Editing a nanobody against Bacillus mycoides trigger factor

The target is the FKBP-type PPIase domain of trigger factor from Bacillus mycoides.

Target sequence: GDTAVIDFEGFVDGEAFEGGKGENYSLAIGSGTFIPGFEEQVIGLKSGDSKEVEVSFPEEYHAAELAGKPATFKVTIHEIKTKELP

Starting nanobody, numbered sequentially rather than by an antibody scheme: EVQLLESGGGEVQPGGSLRLSCAASGFSVDDNDMSWYRQAPGKQREWVSTIEAFGGIYYAESVKGRFTISRDNAKNTLYLQMSSLRAEDTAVYYCAKPLGIFGSAKTSDIDYWGQGTLVTVKP

Folding the sequences together gives this model.
């Protein structure tokens, strides 16, 4: 699949949380390397698009104050990269 | 290929200190969440500490104030500085790369494990 280069900012209970903001993160679509439900909501977006993505943190998570809670991520797509063969 | 290679384990007296290292290849430690786990004889592997790619540093309650996780991005190496060691800290310590960011702390959700380094705190 494609790779989306994104900025994101996460919110729990309407408040930004520490560690929830990232820039220029490369998300491989179909890899499952982000919270379940996240990558499905960015499918079809183009460079420059933004979306509020709604997901839930895993129940077993190292930050107890976030474990199992719903979160909203404000996502901006910088770039969509087609997977390249070596 | 992703590889994680731990070192720095050994025998130490109670109250002593050790620094564990985990040399990483195949990815950048500064772009990923990185964790330490440990497994005492006859017990399940348990989470010890995580340093997040975009955020904070977290410790299990049993090690807070005694252990410090860090990384050296130029050497692509993860560290665990252990102090005030106790007999209960005896275990094989593992460097771990979670599957992604914001991922579960379950051992089944860890993408890559190192081979482990043994720390023995004498009784």

All structures and outcomes here are computed predictions, untested in the laboratory.

Round 1 makes F54K in the binder's CDR2, where Phe54 rests against the target's Phe8, Gly22 and Tyr25. The variant scores below the starting design, which remains the parent sequence. The model cannot place it reliably, but a charged lysine probably suits this aromatic patch poorly.

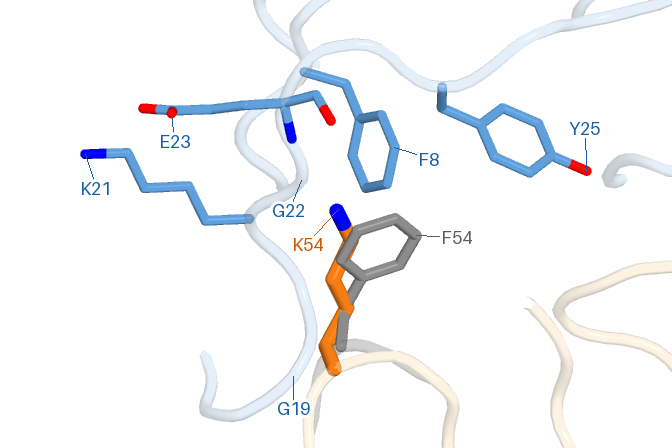
F54K laid onto the parent's pose, with the old side chain gray, the new one orange, and target residues including Phe8 and Tyr25 blue. These views use one predicted model apiece and draw its polar contacts as dashes; only those that persist from model to model count as bonds in the text.

Round 2 tries G103W in CDR3, where Gly103 only grazes the target's Pro58 and Tyr61. The edit is predicted to be deleterious. No dependable pose emerges; the loop may need glycine's small size or backbone freedom.

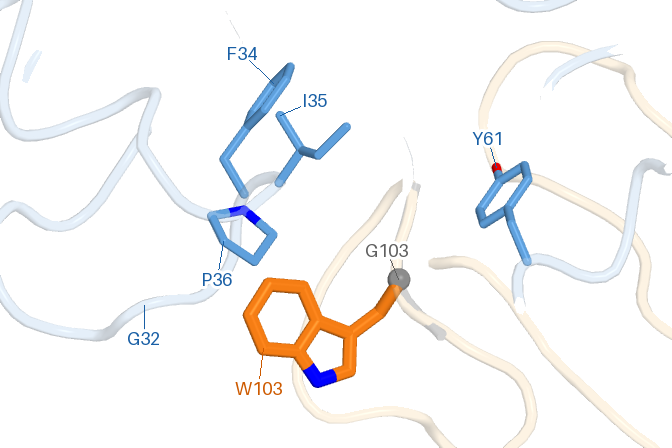
G103W with the target's Phe34, Pro36 and Tyr61.

Round 3 combines E52D and I101L. Binder Glu52 touches and hydrogen-bonds to target His62, while binder Ile101 meets the target's Phe8, Tyr25 and Phe34 and pairs backbones with its Thr33. The variant scores far below the parent sequence. Its placement is uncertain, and this round alone cannot divide the blame.

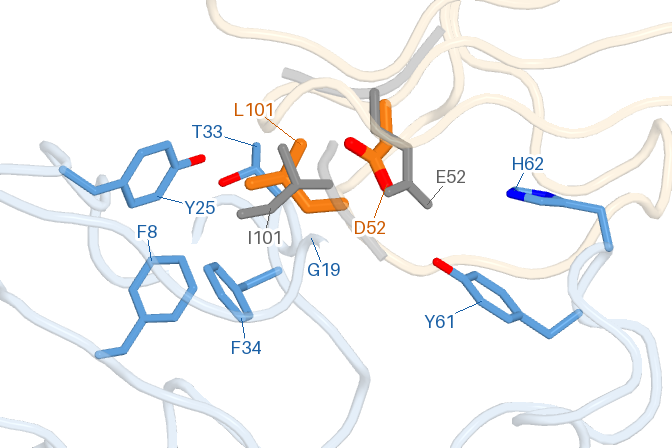
E52D and I101L with the target's Tyr25, Phe34 and His62.

Round 4 applies E52D alone, shortening the side chain that reaches target His62. By the model, this variant is less likely to bind. There is no reliable pose, but aspartate may fall short of the histidine. The drop is smaller than in round 3, suggesting that I101L carries its own cost there.

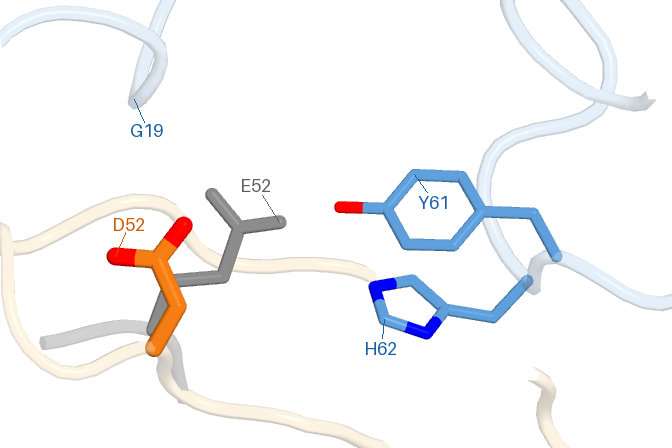
E52D with the target's Tyr61 and His62.

Round 5 makes Y58H, at a CDR2 tyrosine lying against the target's His62 and Ala63. The edit is predicted to be about neutral and is not kept. Histidine retains both contacts, so a smaller ring seems adequate, although binder Glu52 and Ala105 lose their packing against target His62 and Tyr61, respectively.

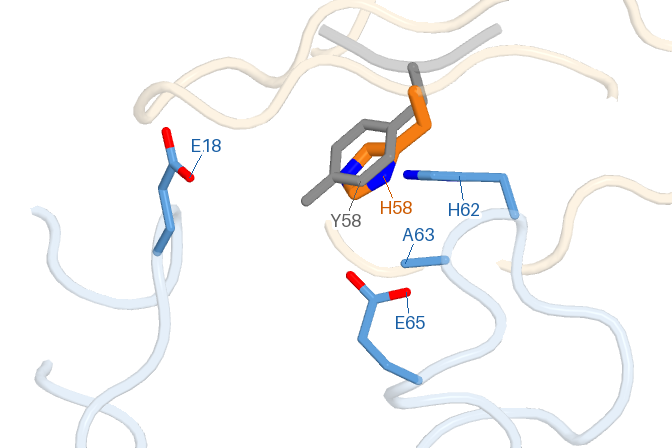
Y58H with the target's His62 and Ala63.

Round 6 pairs F54Y with G103D, changing the ring against target Phe8 and Tyr25 and the glycine near target Pro58 and Tyr61. The pair scores below the parent sequence and yields no trustworthy pose. Either the added hydroxyl or the replacement of glycine by a charged residue could be responsible.

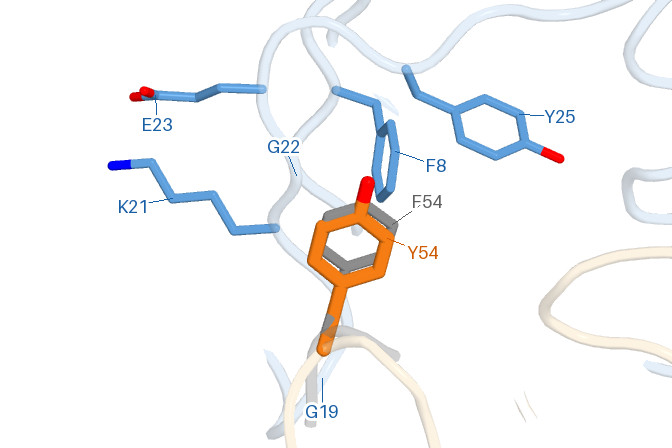
F54Y with the target's Phe8, Gly22 and Tyr25.

Round 7 tries T50M in CDR2, where Thr50 sits against target His62. The model finds the variant less likely to bind and cannot settle its position. Methionine may be too long for a spot where several binder residues already surround the histidine.

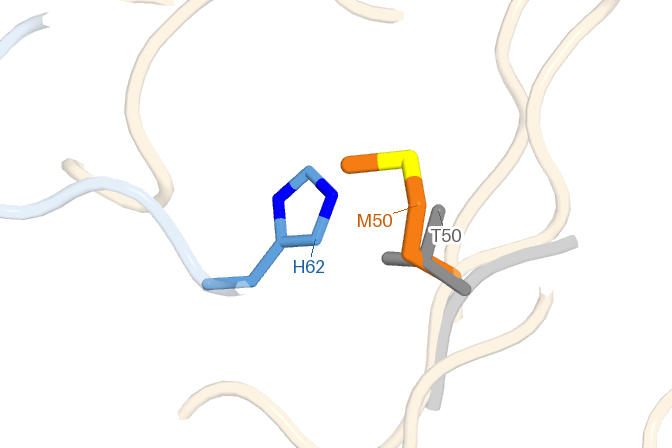
T50M with the target's His62.

Round 8 makes G100R and A105T in CDR3. Binder Gly100 just brushes target Thr33, while binder Ala105 shares a backbone hydrogen bond with target Glu60 and touches target Tyr61. Together the edits are predicted to be beneficial, and both enter the parent sequence.

Arg100 now lies along the target's Gly32, Thr33, Phe34 and Pro36, hydrogen-bonding to the backbone of Gly32 and Phe34. Thr105 keeps alanine's contacts and adds target His62. Binder Ile101 gains a backbone bond to target Ile35, while binder Leu99, Ile101 and Phe102 lose contact with target Thr33, Phe8 and Gly19, respectively. Arginine's reach and hydrogen-bond donors plausibly suit this target loop, but neither edit can be credited alone.

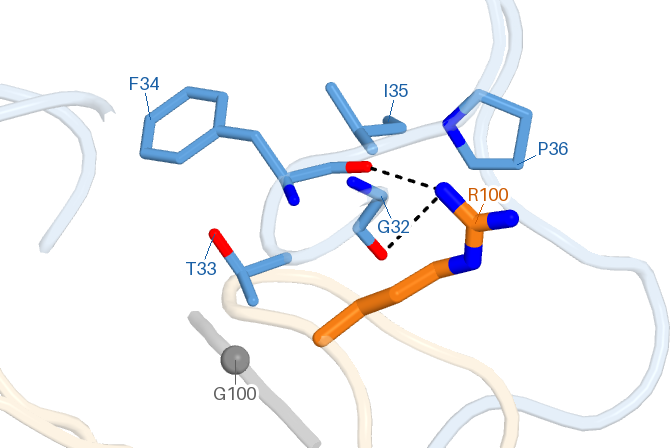
G100R with the target loop from Gly32 to Pro36.

Round 9 makes F102Y, at a CDR3 ring seated among the target's Phe8, Phe34, Ile35, Phe57 and Phe73. The variant scores far above the parent sequence and replaces it. Tyrosine keeps those contacts and adds a hydrogen bond to the backbone of target Gly19. The likely advantage is that the ring still fills the hydrophobic pocket while its hydroxyl finds a polar partner.

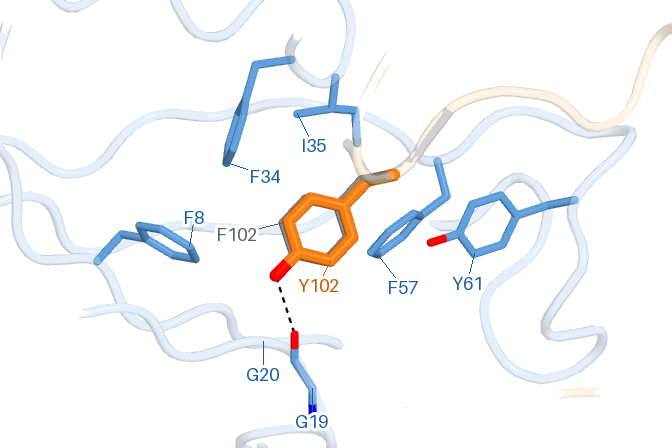
F102Y with the target's Phe8, Gly19, Phe34 and Phe57.

Round 10 tries E52Q. In the current parent sequence, Glu52 hydrogen-bonds to the target's Tyr61 and His62 and also presses against that histidine. The edit is predicted to be strongly deleterious. Glutamine keeps both bonds but loses the packing, and binder Tyr102 gains contact with target Gly19. These small shifts hardly explain the drop; the missing negative charge may matter more.

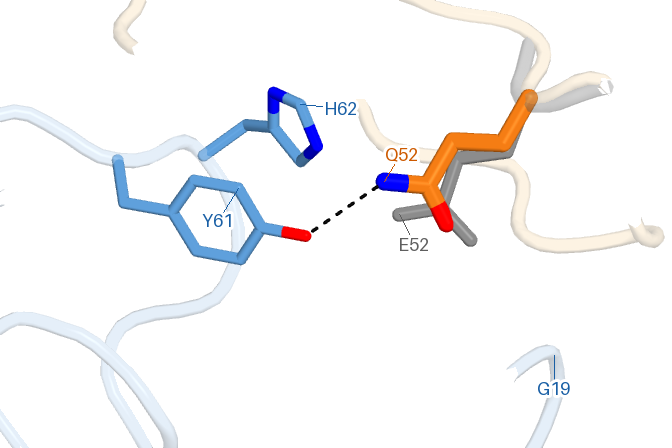
E52Q with the target's Gly19, Tyr61 and His62.

Round 11 combines R100N and I101F. Binder Arg100 follows the target loop from Gly32 to Pro36, and binder Ile101 touches target Tyr25 and Phe34 while pairing backbones with that loop. By the model, the variant is far less likely to bind. Asn100 retains only the bond to target Gly32 and packing against target Phe34. Phe101 keeps isoleucine's contacts and adds packing against target Thr33, while binder Ser104 loses its bond to target Glu60. Reduced loop coverage is a plausible cause, though the bulkier ring may contribute.

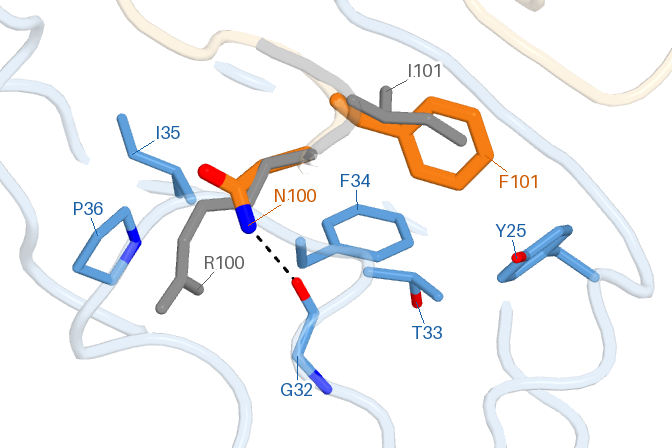
R100N and I101F with the target's Tyr25, Gly32, Thr33 and Phe34.

Round 12 makes Y102F and T105A, restoring two starting residues. Binder Tyr102 fills the pocket and bonds to target Gly19; binder Thr105 bonds to target Glu60 and touches target Tyr61 and His62. The result scores far below the parent sequence. Phe102 stays in the pocket without its hydrogen bond, Ala105 keeps only its backbone bond, and binder Ser104 loses its bond to target Glu60. Given round 9, the lost hydroxyl probably explains at least part of this.

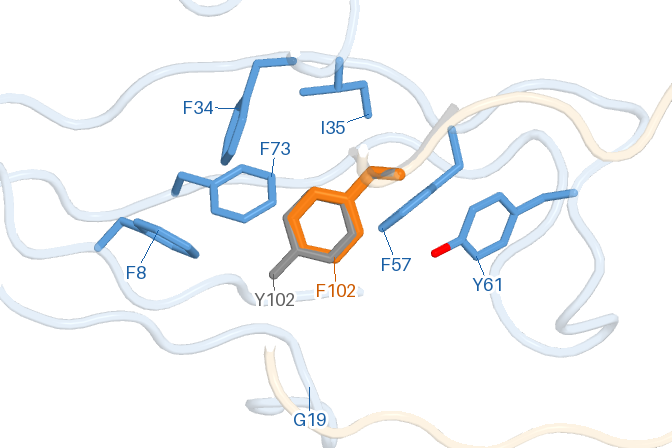
Y102F with the target's Gly19, Phe34, Phe57 and Phe73.

Round 13 tries T105G, removing the side chain that meets the target's Glu60, Tyr61 and His62. The predicted effect is strongly deleterious. Glycine keeps only the backbone-to-backbone bond with target Glu60, while binder Glu52 lets go of target His62 and binder Ser104 loses its bond to Glu60. Threonine may therefore steady its neighbours as well as making its own contacts.

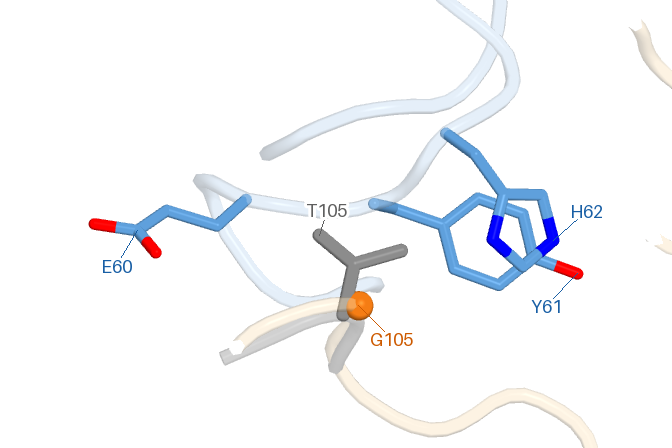
T105G with the target's Glu60, Tyr61 and His62.

Round 14 makes Y102V, replacing the ring that occupies the target's phenylalanine-rich pocket and bonds to its Gly19. The model rates binding as far less likely and offers no reliable pose. Valine is hydrophobic, but it lacks the hydroxyl and is presumably too short to fill the pocket.

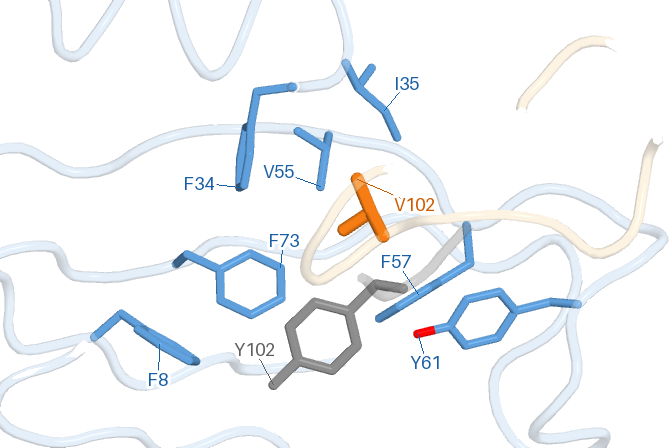
Y102V with the target's Phe8, Phe34, Phe57 and Phe73.

Round 15 pairs Y58Q with I101H. Binder Tyr58 touches target His62 and Ala63, and binder Ile101 lies against target Tyr25 and Phe34. The variant scores below the parent sequence. Both new residues keep those contacts, and His101 adds a hydrogen bond to target Tyr25. However, binder Glu52 loses its bond to target Tyr61, and binder Arg100 loses its bond to target Phe34 and its packing against target Gly32. These losses may outweigh the new bond, though which edit causes them is unclear.

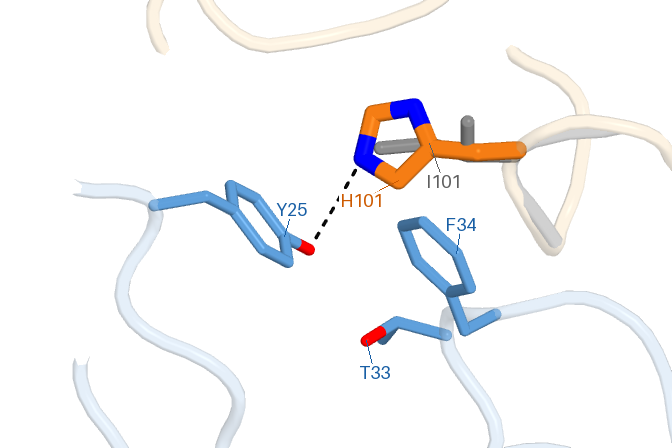
I101H with the target's Tyr25, Thr33 and Phe34.

Round 16 combines F54T and K106Y. Binder Phe54 now contacts the target's Phe8, Gly22, Tyr25 and Phe34, while Lys106 in CDR3 lies against target Glu60. The pair is predicted to be strongly deleterious, and its pose is unresolved. Losing aromatic packing, a positive charge near the glutamate, or both could account for this.

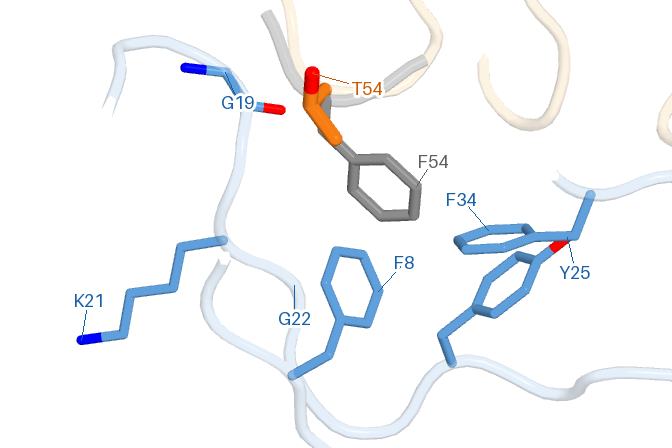
F54T laid onto the parent's pose, with the target's Phe8, Tyr25 and Phe34.

The best design is the parent sequence from round 9, which carries G100R, F102Y and A105T. It scores far above the starting design, and its interface is confidently predicted.

Final sequence: EVQLLESGGGEVQPGGSLRLSCAASGFSVDDNDMSWYRQAPGKQREWVSTIEAFGGIYYAESVKGRFTISRDNAKNTLYLQMSSLRAEDTAVYYCAKPLRIYGSTKTSDIDYWGQGTLVTVKP

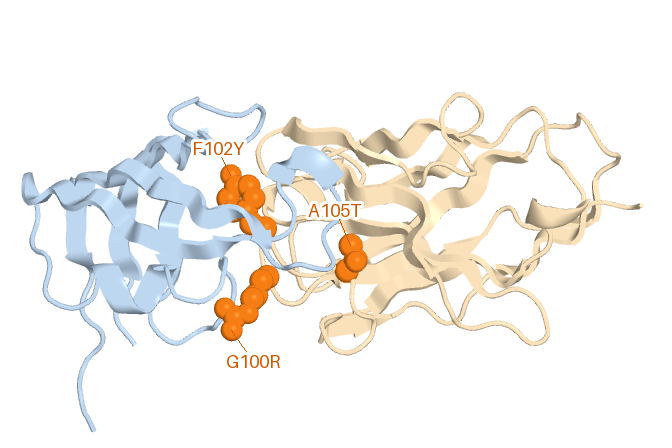
The final complex, with the target pale blue, the binder pale orange and the side chains that differ from the start as orange spheres.

The predictions favor a binder that fills the target's hydrophobic pocket and hydrogen-bonds to the surrounding backbone. Tyrosine at binder position 102 does both and is the clearest single gain. Around it, the favored binder has a long, hydrogen-bonding Arg100 along target Gly32 to Pro36, and hydrophobic Ile101 and aromatic Phe54 against target Tyr25 and Phe34. Facing target Glu60 to His62, it has Thr105, a compact Thr50, and Glu52, whose length and charge both appear to matter. Binder position 58 accepts histidine as well as tyrosine.

The predictions argue against shrinking binder residue 102, shortening or neutralizing 52, putting lysine at 54 or glycine at 105, and adding bulk at 50 or 103.